User: How can a small helical binder grip a surface where oily side chains sit among positive charges? The target is UPF0102 protein HOI92_03280 from Alphaproteobacteria, possibly just one domain of it.

Target: MTRKQRQTAEKQGRMAEHLVAFRLRCKGWRMLQSRYRSAYGEIDLIMQKPQRLLFVEVKYTSQTDDDALEQILPASRQRRRIYDTANYFLSEHPAMNLYEMRFVVALVRPYGRIRFIEDHFFDTI

Starting minibinder, 81 residues: MSEEERREWAREIIEFMRAIAEFAKSFVGDDDPEFRRAVASFRRTLLRAARSGNREEVEESFDREVQVLFEWMERRQEEEQ

Predicted complex (target, then binder):
Amino acid sequence: MTRKQRQTAEKQGRMAEHLVAFRLRCKGWRMLQSRYRSAYGEIDLIMQKPQRLLFVEVKYTSQTDDDALEQILPASRQRRRIYDTANYFLSEHPAMNLYEMRFVVALVRPYGRIRFIEDHFFDTI
Amino acid sequence: MSEEERREWAREIIEFMRAIAEFAKSFVGDDDPEFRRAVASFRRTLLRAARSGNREEVEESFDREVQVLFEWMERRQEEEQ
């Protein structure tokens, strides 16, 4: 509706990214990039563990119940863009060339609760 | 957890709490003494948990304090309506 409502939604999205990054830090991940952009697209968070990379898309929902997984996971076109952007990241960081790549959606629910849903679609590529 | 890792944790908690405070300030205003106390309590609780060297304790404290802060923020917004 208004400029104020758009600004609030943008701030909620940025807060969601901070919450997710901190939660992943608690789980032993370290941040490499936030809002990493390429000609192919953008990835919200890129996190690292020894020999592992995690590519994270952050989504906010007002729902408290489980939703259909198709609504949570990216559509095919967005998956292609995420994959191409992740490969571009690796081209700039050749030392990580052999790292295991994992892709997740971090679903931020009301009251800051976070659910991680791994997108196994990328395992088949 | 080494002493260097604990110091790094404390630094990361402080930076995270700055981001949380800036968000909450932009959402509800920055002059409320209750808001300032809630943020300080959040930071203190996380730092206390981090001294244990146990990431699970930090994560549990994070989950509790995030919920508390968001419930407070939503209550304040409803009162301003």

Reply: It has to cover the oily groups while leaving the charges near water or an acidic partner. One target helix presents Met15, Leu19, Phe22 and Cys26, bordered by Arg23, Arg25 and Lys27, with Tyr111 on a nearby loop. The binder meets this surface mainly with its first and third helices. All structures and binding effects discussed here are computed, not measured in a laboratory.

User: Taking the starting binder as the current lead, what do Glu8→Asp and Phe62→Leu do?

Reply: This mutant is expected to be a much weaker binder. The shorter Asp8 loses the salt bridge to target Arg30, and binder Glu12 loses its own to target Arg25. Leu62 still meets target Leu19, Phe22 and Arg23, though with less surface than a ring offers. Either mutation could be responsible.

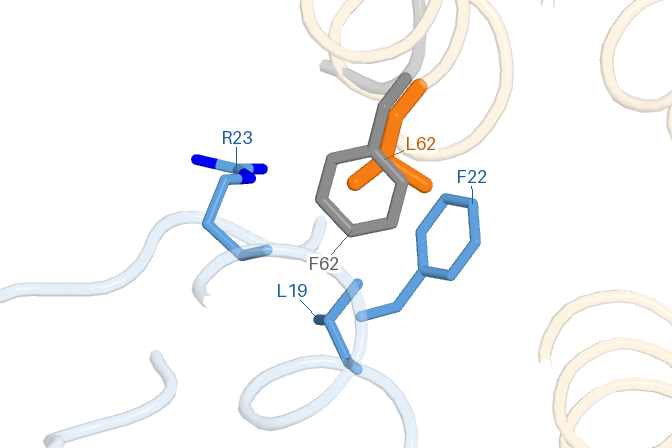
Binder Phe62→Leu beside target Leu19, Phe22 and Arg23, with the old side chain gray, the new one orange and target residues blue. In every panel, a dashed line is a polar contact in that particular model; the description keeps to bonds found in a majority of the models.

User: What about Trp9→Phe in the first helix?

Reply: Predicted binding is about unchanged. Phenylalanine covers the same target residues, Phe22, Arg25 and Cys26, so a smaller aromatic ring seems sufficient. Binder Arg55 loses its hydrogen bond to the backbone of target Cys26, at no evident cost. The current lead keeps tryptophan.

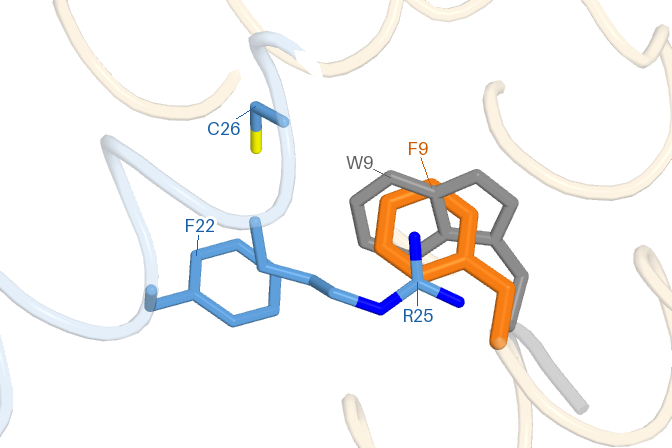
Binder Trp9→Phe with target Phe22, Arg25 and Cys26.

User: And Glu59→Asp with Asp63→Glu in the third helix?

Reply: A weaker binder is expected. Both positions keep their salt bridges to target Arg23, and Asp59 also keeps the one to target Lys27, but no longer lies against that lysine's side chain. Length may therefore matter as well as charge, though the two mutations cannot be separated.

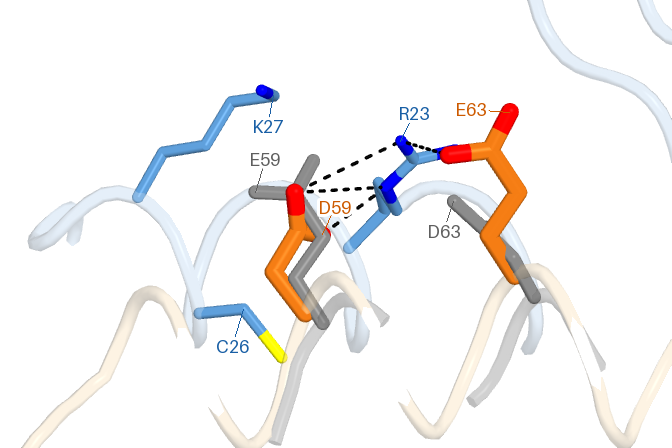
Binder Glu59→Asp and Asp63→Glu near target Arg23, Cys26 and Lys27.

User: How do Arg55→Pro and Glu71→Arg fare?

Reply: Together they are expected to make a stronger binder, which becomes the current lead. Arg55 touches target Cys26 and Gly28 and hydrogen-bonds to the Cys26 backbone, whereas proline only grazes Cys26. Arg71 rests on target Tyr111, as glutamate does. The contacts don't explain the gain. Proline might steady the start of the third helix, or arginine might suit the tyrosine ring.

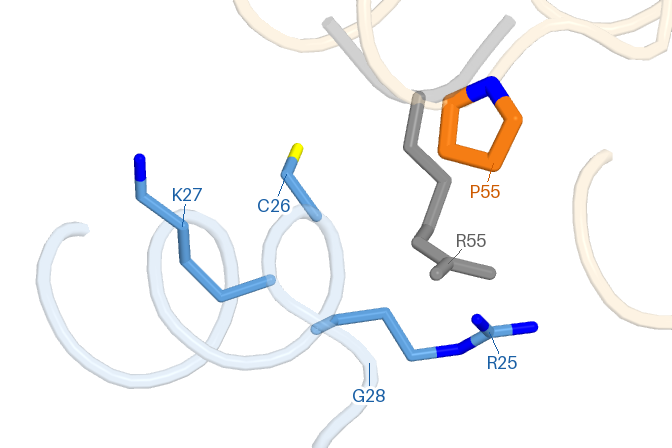
Binder Arg55→Pro beside target Arg25, Cys26, Lys27 and Gly28.

User: What does Val58→Ile do on that background?

Reply: It is expected to give a stronger binder and is carried forward. Valine in this third-helix position touches target Phe22 and Cys26, while isoleucine touches only Phe22. Its extra carbon may fill the space beside that ring more snugly, which could count for more than reaching another neighbor.

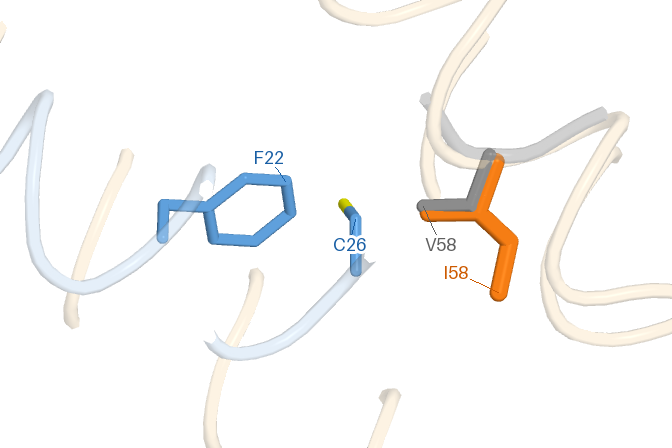
Binder Val58→Ile with target Phe22 and Cys26.

User: What happens with Glu12→Met and Glu74→Asp?

Reply: The mutant is expected to bind about as well as the current lead, which stays. Met12 gives up the salt bridge to target Arg25 but spreads over target Ala21, Phe22 and Arg25. Asp74 stays against target Tyr111 and adds a hydrogen bond to its backbone. Gains and losses may cancel.

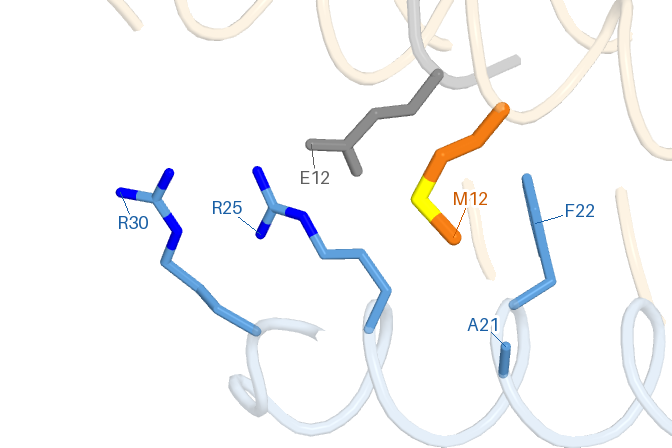
Binder Glu12→Met among target Ala21, Phe22, Arg25 and Arg30.

User: And Ile13→Leu in the first helix?

Reply: That is expected to be a far weaker binder. Isoleucine sits against target Phe22, but leucine hardly reaches it. Binder Ile58 also loses Phe22, and binder Ile20 loses target Leu19. The two side chains are equally large and oily, so the likely problem is how leucine's branching fits among its present neighbors.

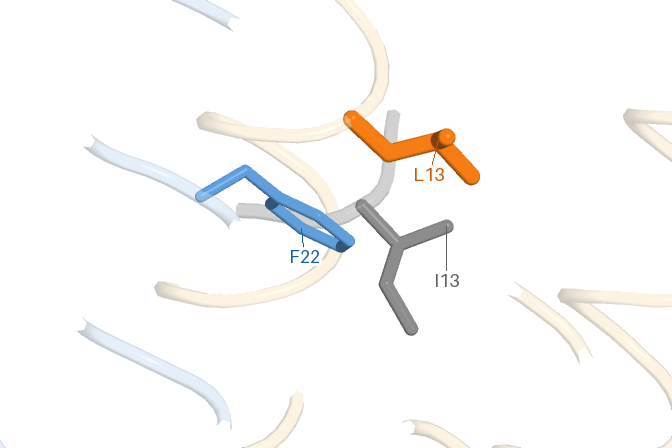
Binder Ile13→Leu next to target Phe22.

User: What about Ile13→Thr with Ile58→Arg?

Reply: Much weaker binding is predicted. Both isoleucines press on target Phe22 in the current lead. Thr13 only brushes it, and Arg58 lies against target Cys26 instead. Putting polar and charged groups around an aromatic ring probably spoils its nonpolar enclosure, although each mutation's share is unknown.

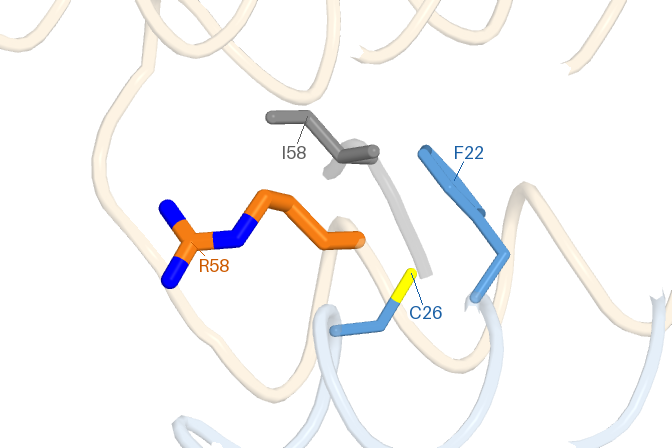
Binder Ile58→Arg with target Phe22 and Cys26.

User: How does Asp63→Leu compare?

Reply: No real change in binding is expected, and aspartate stays. The salt bridge to target Arg23 gives way to leucine resting along the arginine. That nonpolar contact may compensate, or the bridge may contribute little, since binder Glu59 also pairs with Arg23.

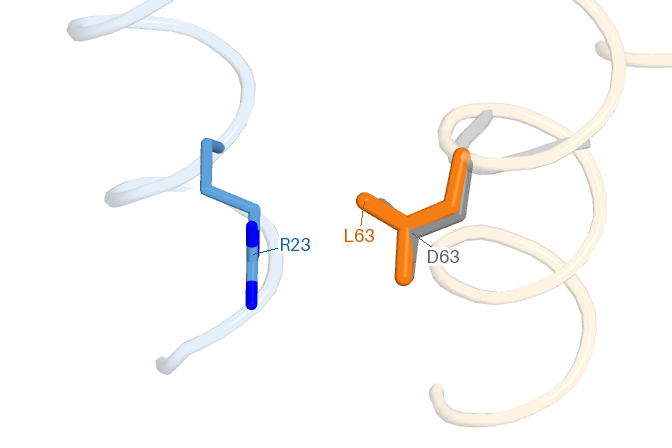
Binder Asp63→Leu beside target Arg23.

User: And Phe27→Asp, toward the end of the first helix?

Reply: The prediction is a much weaker binder. Phe27 only skims target Gln12 in the current lead, and aspartate makes no lasting target contact. Binder Ile20 also comes away from target Leu19. Losing so light a touch hardly explains the drop, so the ring may help support the binder's own shape.

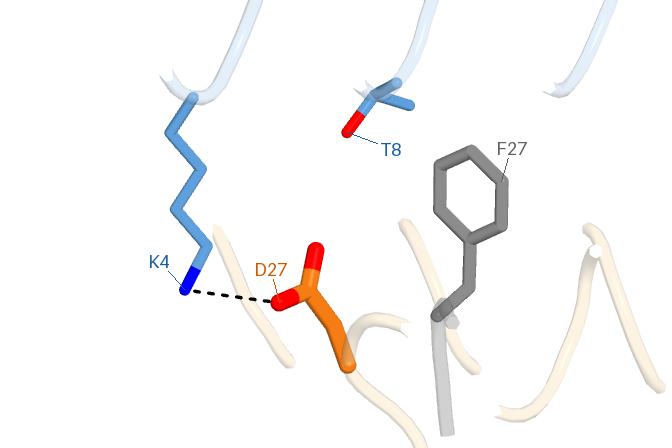
Binder Phe27→Asp near target Lys4 and Thr8, with the old binder laid onto the new pose.

User: What do Phe16→Gly and Glu59→Thr do?

Reply: They are expected to yield a weaker binder. Glycine removes a ring that covers target His18, Leu19 and Phe22, and threonine gives up the salt bridges to target Arg23 and Lys27. The binder shifts position, and its Trp9 leaves target Phe22 and hydrogen-bonds to the target backbone. Either loss could drive the shift.

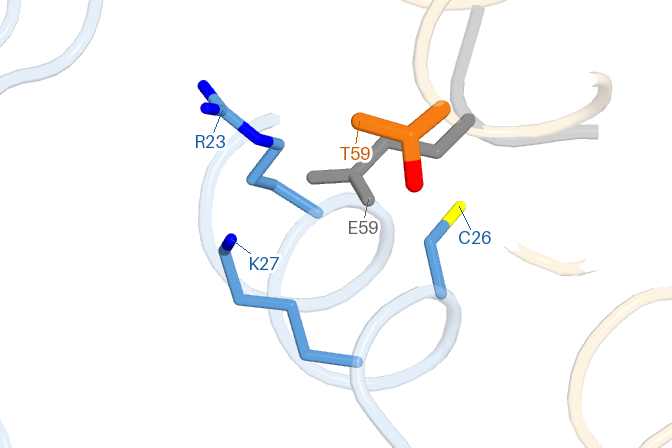
Binder Glu59→Thr with target Arg23, Cys26 and Lys27.

User: How about Phe16→Tyr, Phe27→Leu and Gln67→Leu?

Reply: This mutant is expected to be a far weaker binder. Tyr16 keeps target His18 and Leu19 but loses Phe22, as does binder Leu46 in the second helix. Leu27 just grazes target Thr8, while Leu67 gains firmer contact with target Tyr111. The tyrosine hydroxyl may fit poorly in an oily spot, but no mutation is isolated.

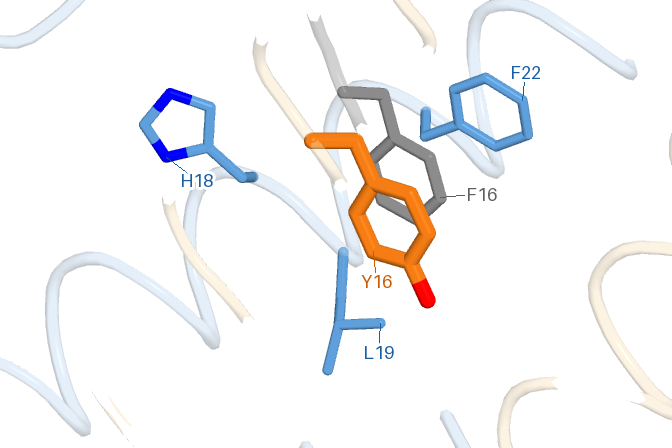
Binder Phe16→Tyr with target His18, Leu19 and Phe22.

User: And Trp9→Gln with Gln67→Phe?

Reply: A much weaker binder is expected, and the model finds no reliable placement for it, so new contacts cannot be described. Trp9 covers target Phe22, Arg25 and Cys26, while Gln67 only skirts target Tyr111 and Arg113. Losing the aromatic ring at position 9 is a plausible cause, though Phe67 may contribute.

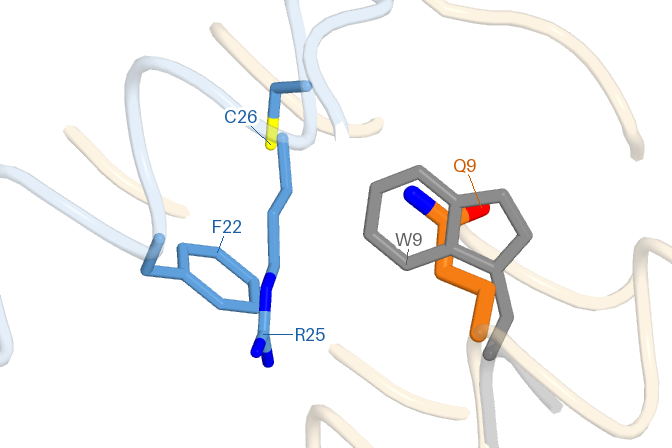
Binder Trp9→Gln near target Phe22, Arg25 and Cys26.

User: What does Asp63→Gln do?

Reply: Predicted strength stays about level, and the current lead is retained. Glutamine loses the salt bridge and scarcely touches target Arg23. Together with the leucine result, this suggests that position 63 does not need a negative charge.

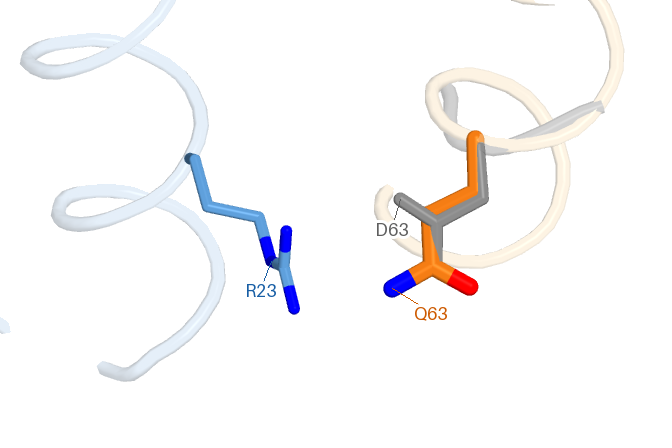
Binder Asp63→Gln beside target Arg23.

User: And Ile13→Ser?

Reply: It is expected to make a much weaker binder. The small, polar serine has only a marginal contact with target Phe22, and no other contact changes. That points to the value of nonpolar bulk here, against the ring and perhaps within the binder too.

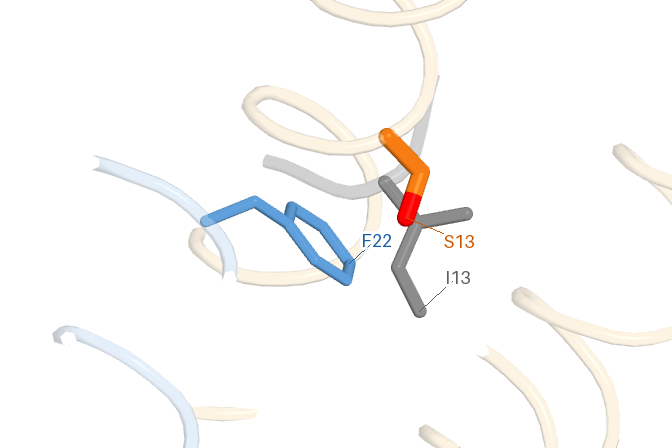
Binder Ile13→Ser next to target Phe22.

User: What comes of Glu8→Arg, Ile58→His and Glu59→Lys?

Reply: Binding is predicted to be far weaker. Salt bridges give way to like charges, with Arg8 near target Arg30 and Lys59 near target Arg23. His58 loses target Phe22 and finds no steady partner, and the binder moves on the surface. Repulsion and lost packing probably both contribute.

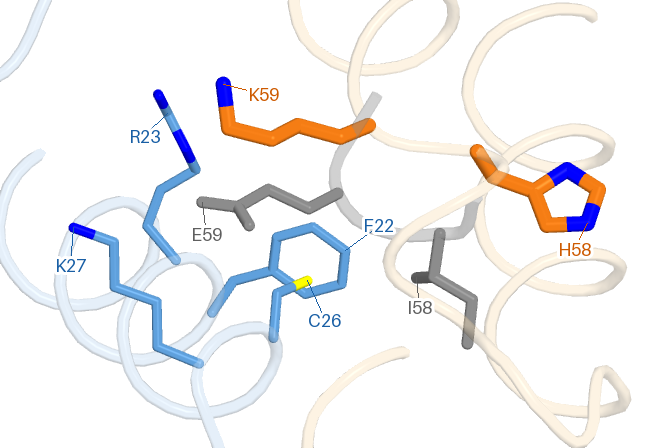
Binder Glu59→Lys and Ile58→His with target Phe22, Arg23, Cys26 and Lys27.

User: What about Trp9→Asp?

Reply: The expected result is a much weaker binder, with no dependable bound arrangement. An acid might seem suited to nearby target Arg25, but it cannot cover target Phe22 and Cys26 as tryptophan does. Since phenylalanine is tolerated, a broad nonpolar face appears to be what this position needs.

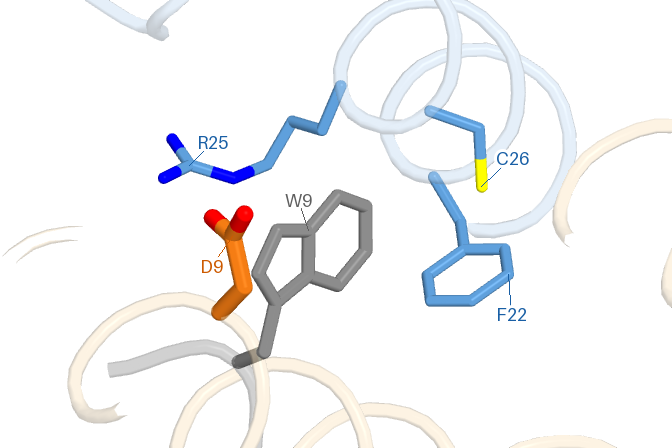
Binder Trp9→Asp near target Phe22, Arg25 and Cys26.

User: How do Trp9→Phe and Ile13→Leu behave together?

Reply: They are expected to bind about as well as the current lead, which stays. Phe9 keeps target Phe22, Arg25 and Cys26, and Leu13 now sits against Phe22, although binder Leu46 and Ile58 lose that ring. Leucine alone is predicted to be very costly, so the smaller residue one helical turn away may give it room to settle.

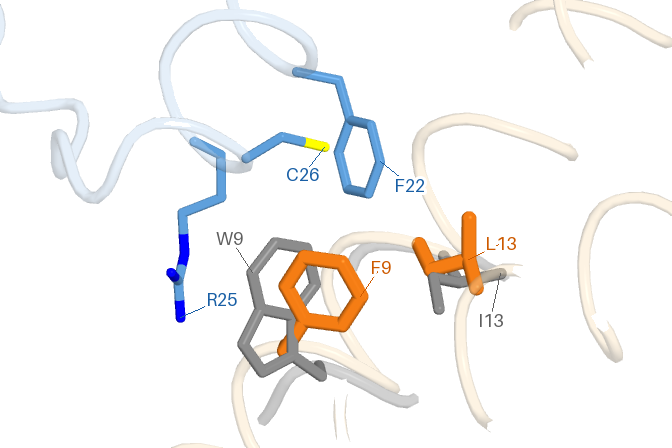
Binder Trp9→Phe and Ile13→Leu with target Phe22, Arg25 and Cys26.

User: And Glu22→Ala, Phe70→Leu and Glu74→Asp?

Reply: This mutant is expected to be a stronger binder and becomes the current lead. Binder position 22 has no steady target contact either way. Phe70 touches target Met15, Leu19, Tyr111 and Gly112, whereas leucine keeps Leu19 and reaches Val108. Position 74 moves from target Tyr111 to Pro110, and binder Asp63 gains a salt bridge to target Arg113. The third helix may sit better against the loop, but no single mutation can be credited.

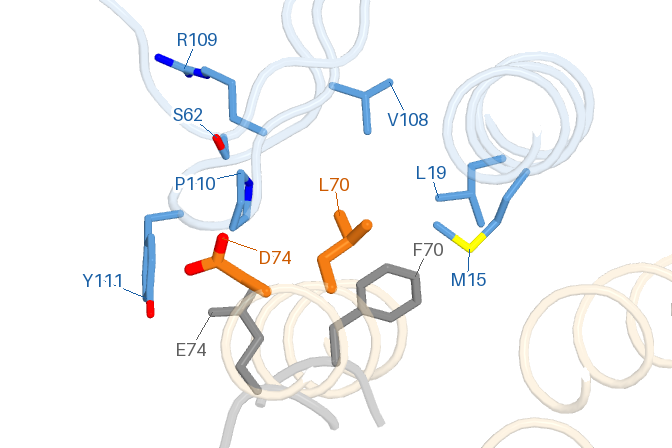
Binder Phe70→Leu and Glu74→Asp among target Met15, Leu19, Ser62, Val108, Arg109, Pro110 and Tyr111.

User: Which design is best overall?

Reply: That last mutant, which is expected to be a much stronger binder than the start and has a confidently modelled interface. It carries Glu22→Ala, Arg55→Pro, Val58→Ile, Phe70→Leu, Glu71→Arg and Glu74→Asp.

Final binder: MSEEERREWAREIIEFMRAIAAFAKSFVGDDDPEFRRAVASFRRTLLRAARSGNPEEIEESFDREVQVLLRWMDRRQEEEQ

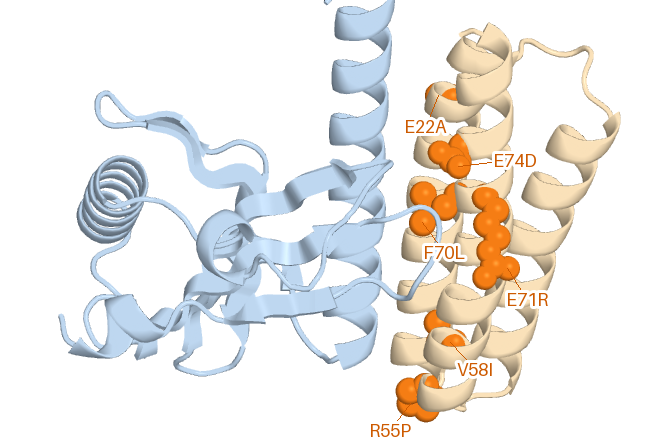
The final complex, with the target pale blue, the binder pale orange and side chains that differ from the start as orange spheres.

User: So what does this target want from a binder?

Reply: The predictions favor a close nonpolar fit around target Phe22 and Leu19. On the binder, that means an aromatic residue at 9 and isoleucine at 13 and 58, with leucine at 13 tolerated alongside Phe9. They also favor keeping Phe16 and Phe62, though these are only changed in combination, and Phe27 despite its modest contacts.

At the charged rim, they favor binder Glu8 facing target Arg30 and binder Glu59 facing target Arg23 and Lys27, again on evidence from combined mutations. Binder position 63 accepts aspartate, leucine or glutamine. Binder Pro55 with Arg71, and Ala22 with Leu70 and Asp74, are favored as groups.

The changes to avoid are small or polar residues around target Phe22, an acid at binder position 27, and positive charges facing target Arg23 or Arg30. Even a swap between similar oily side chains needs to be judged together with its neighbors.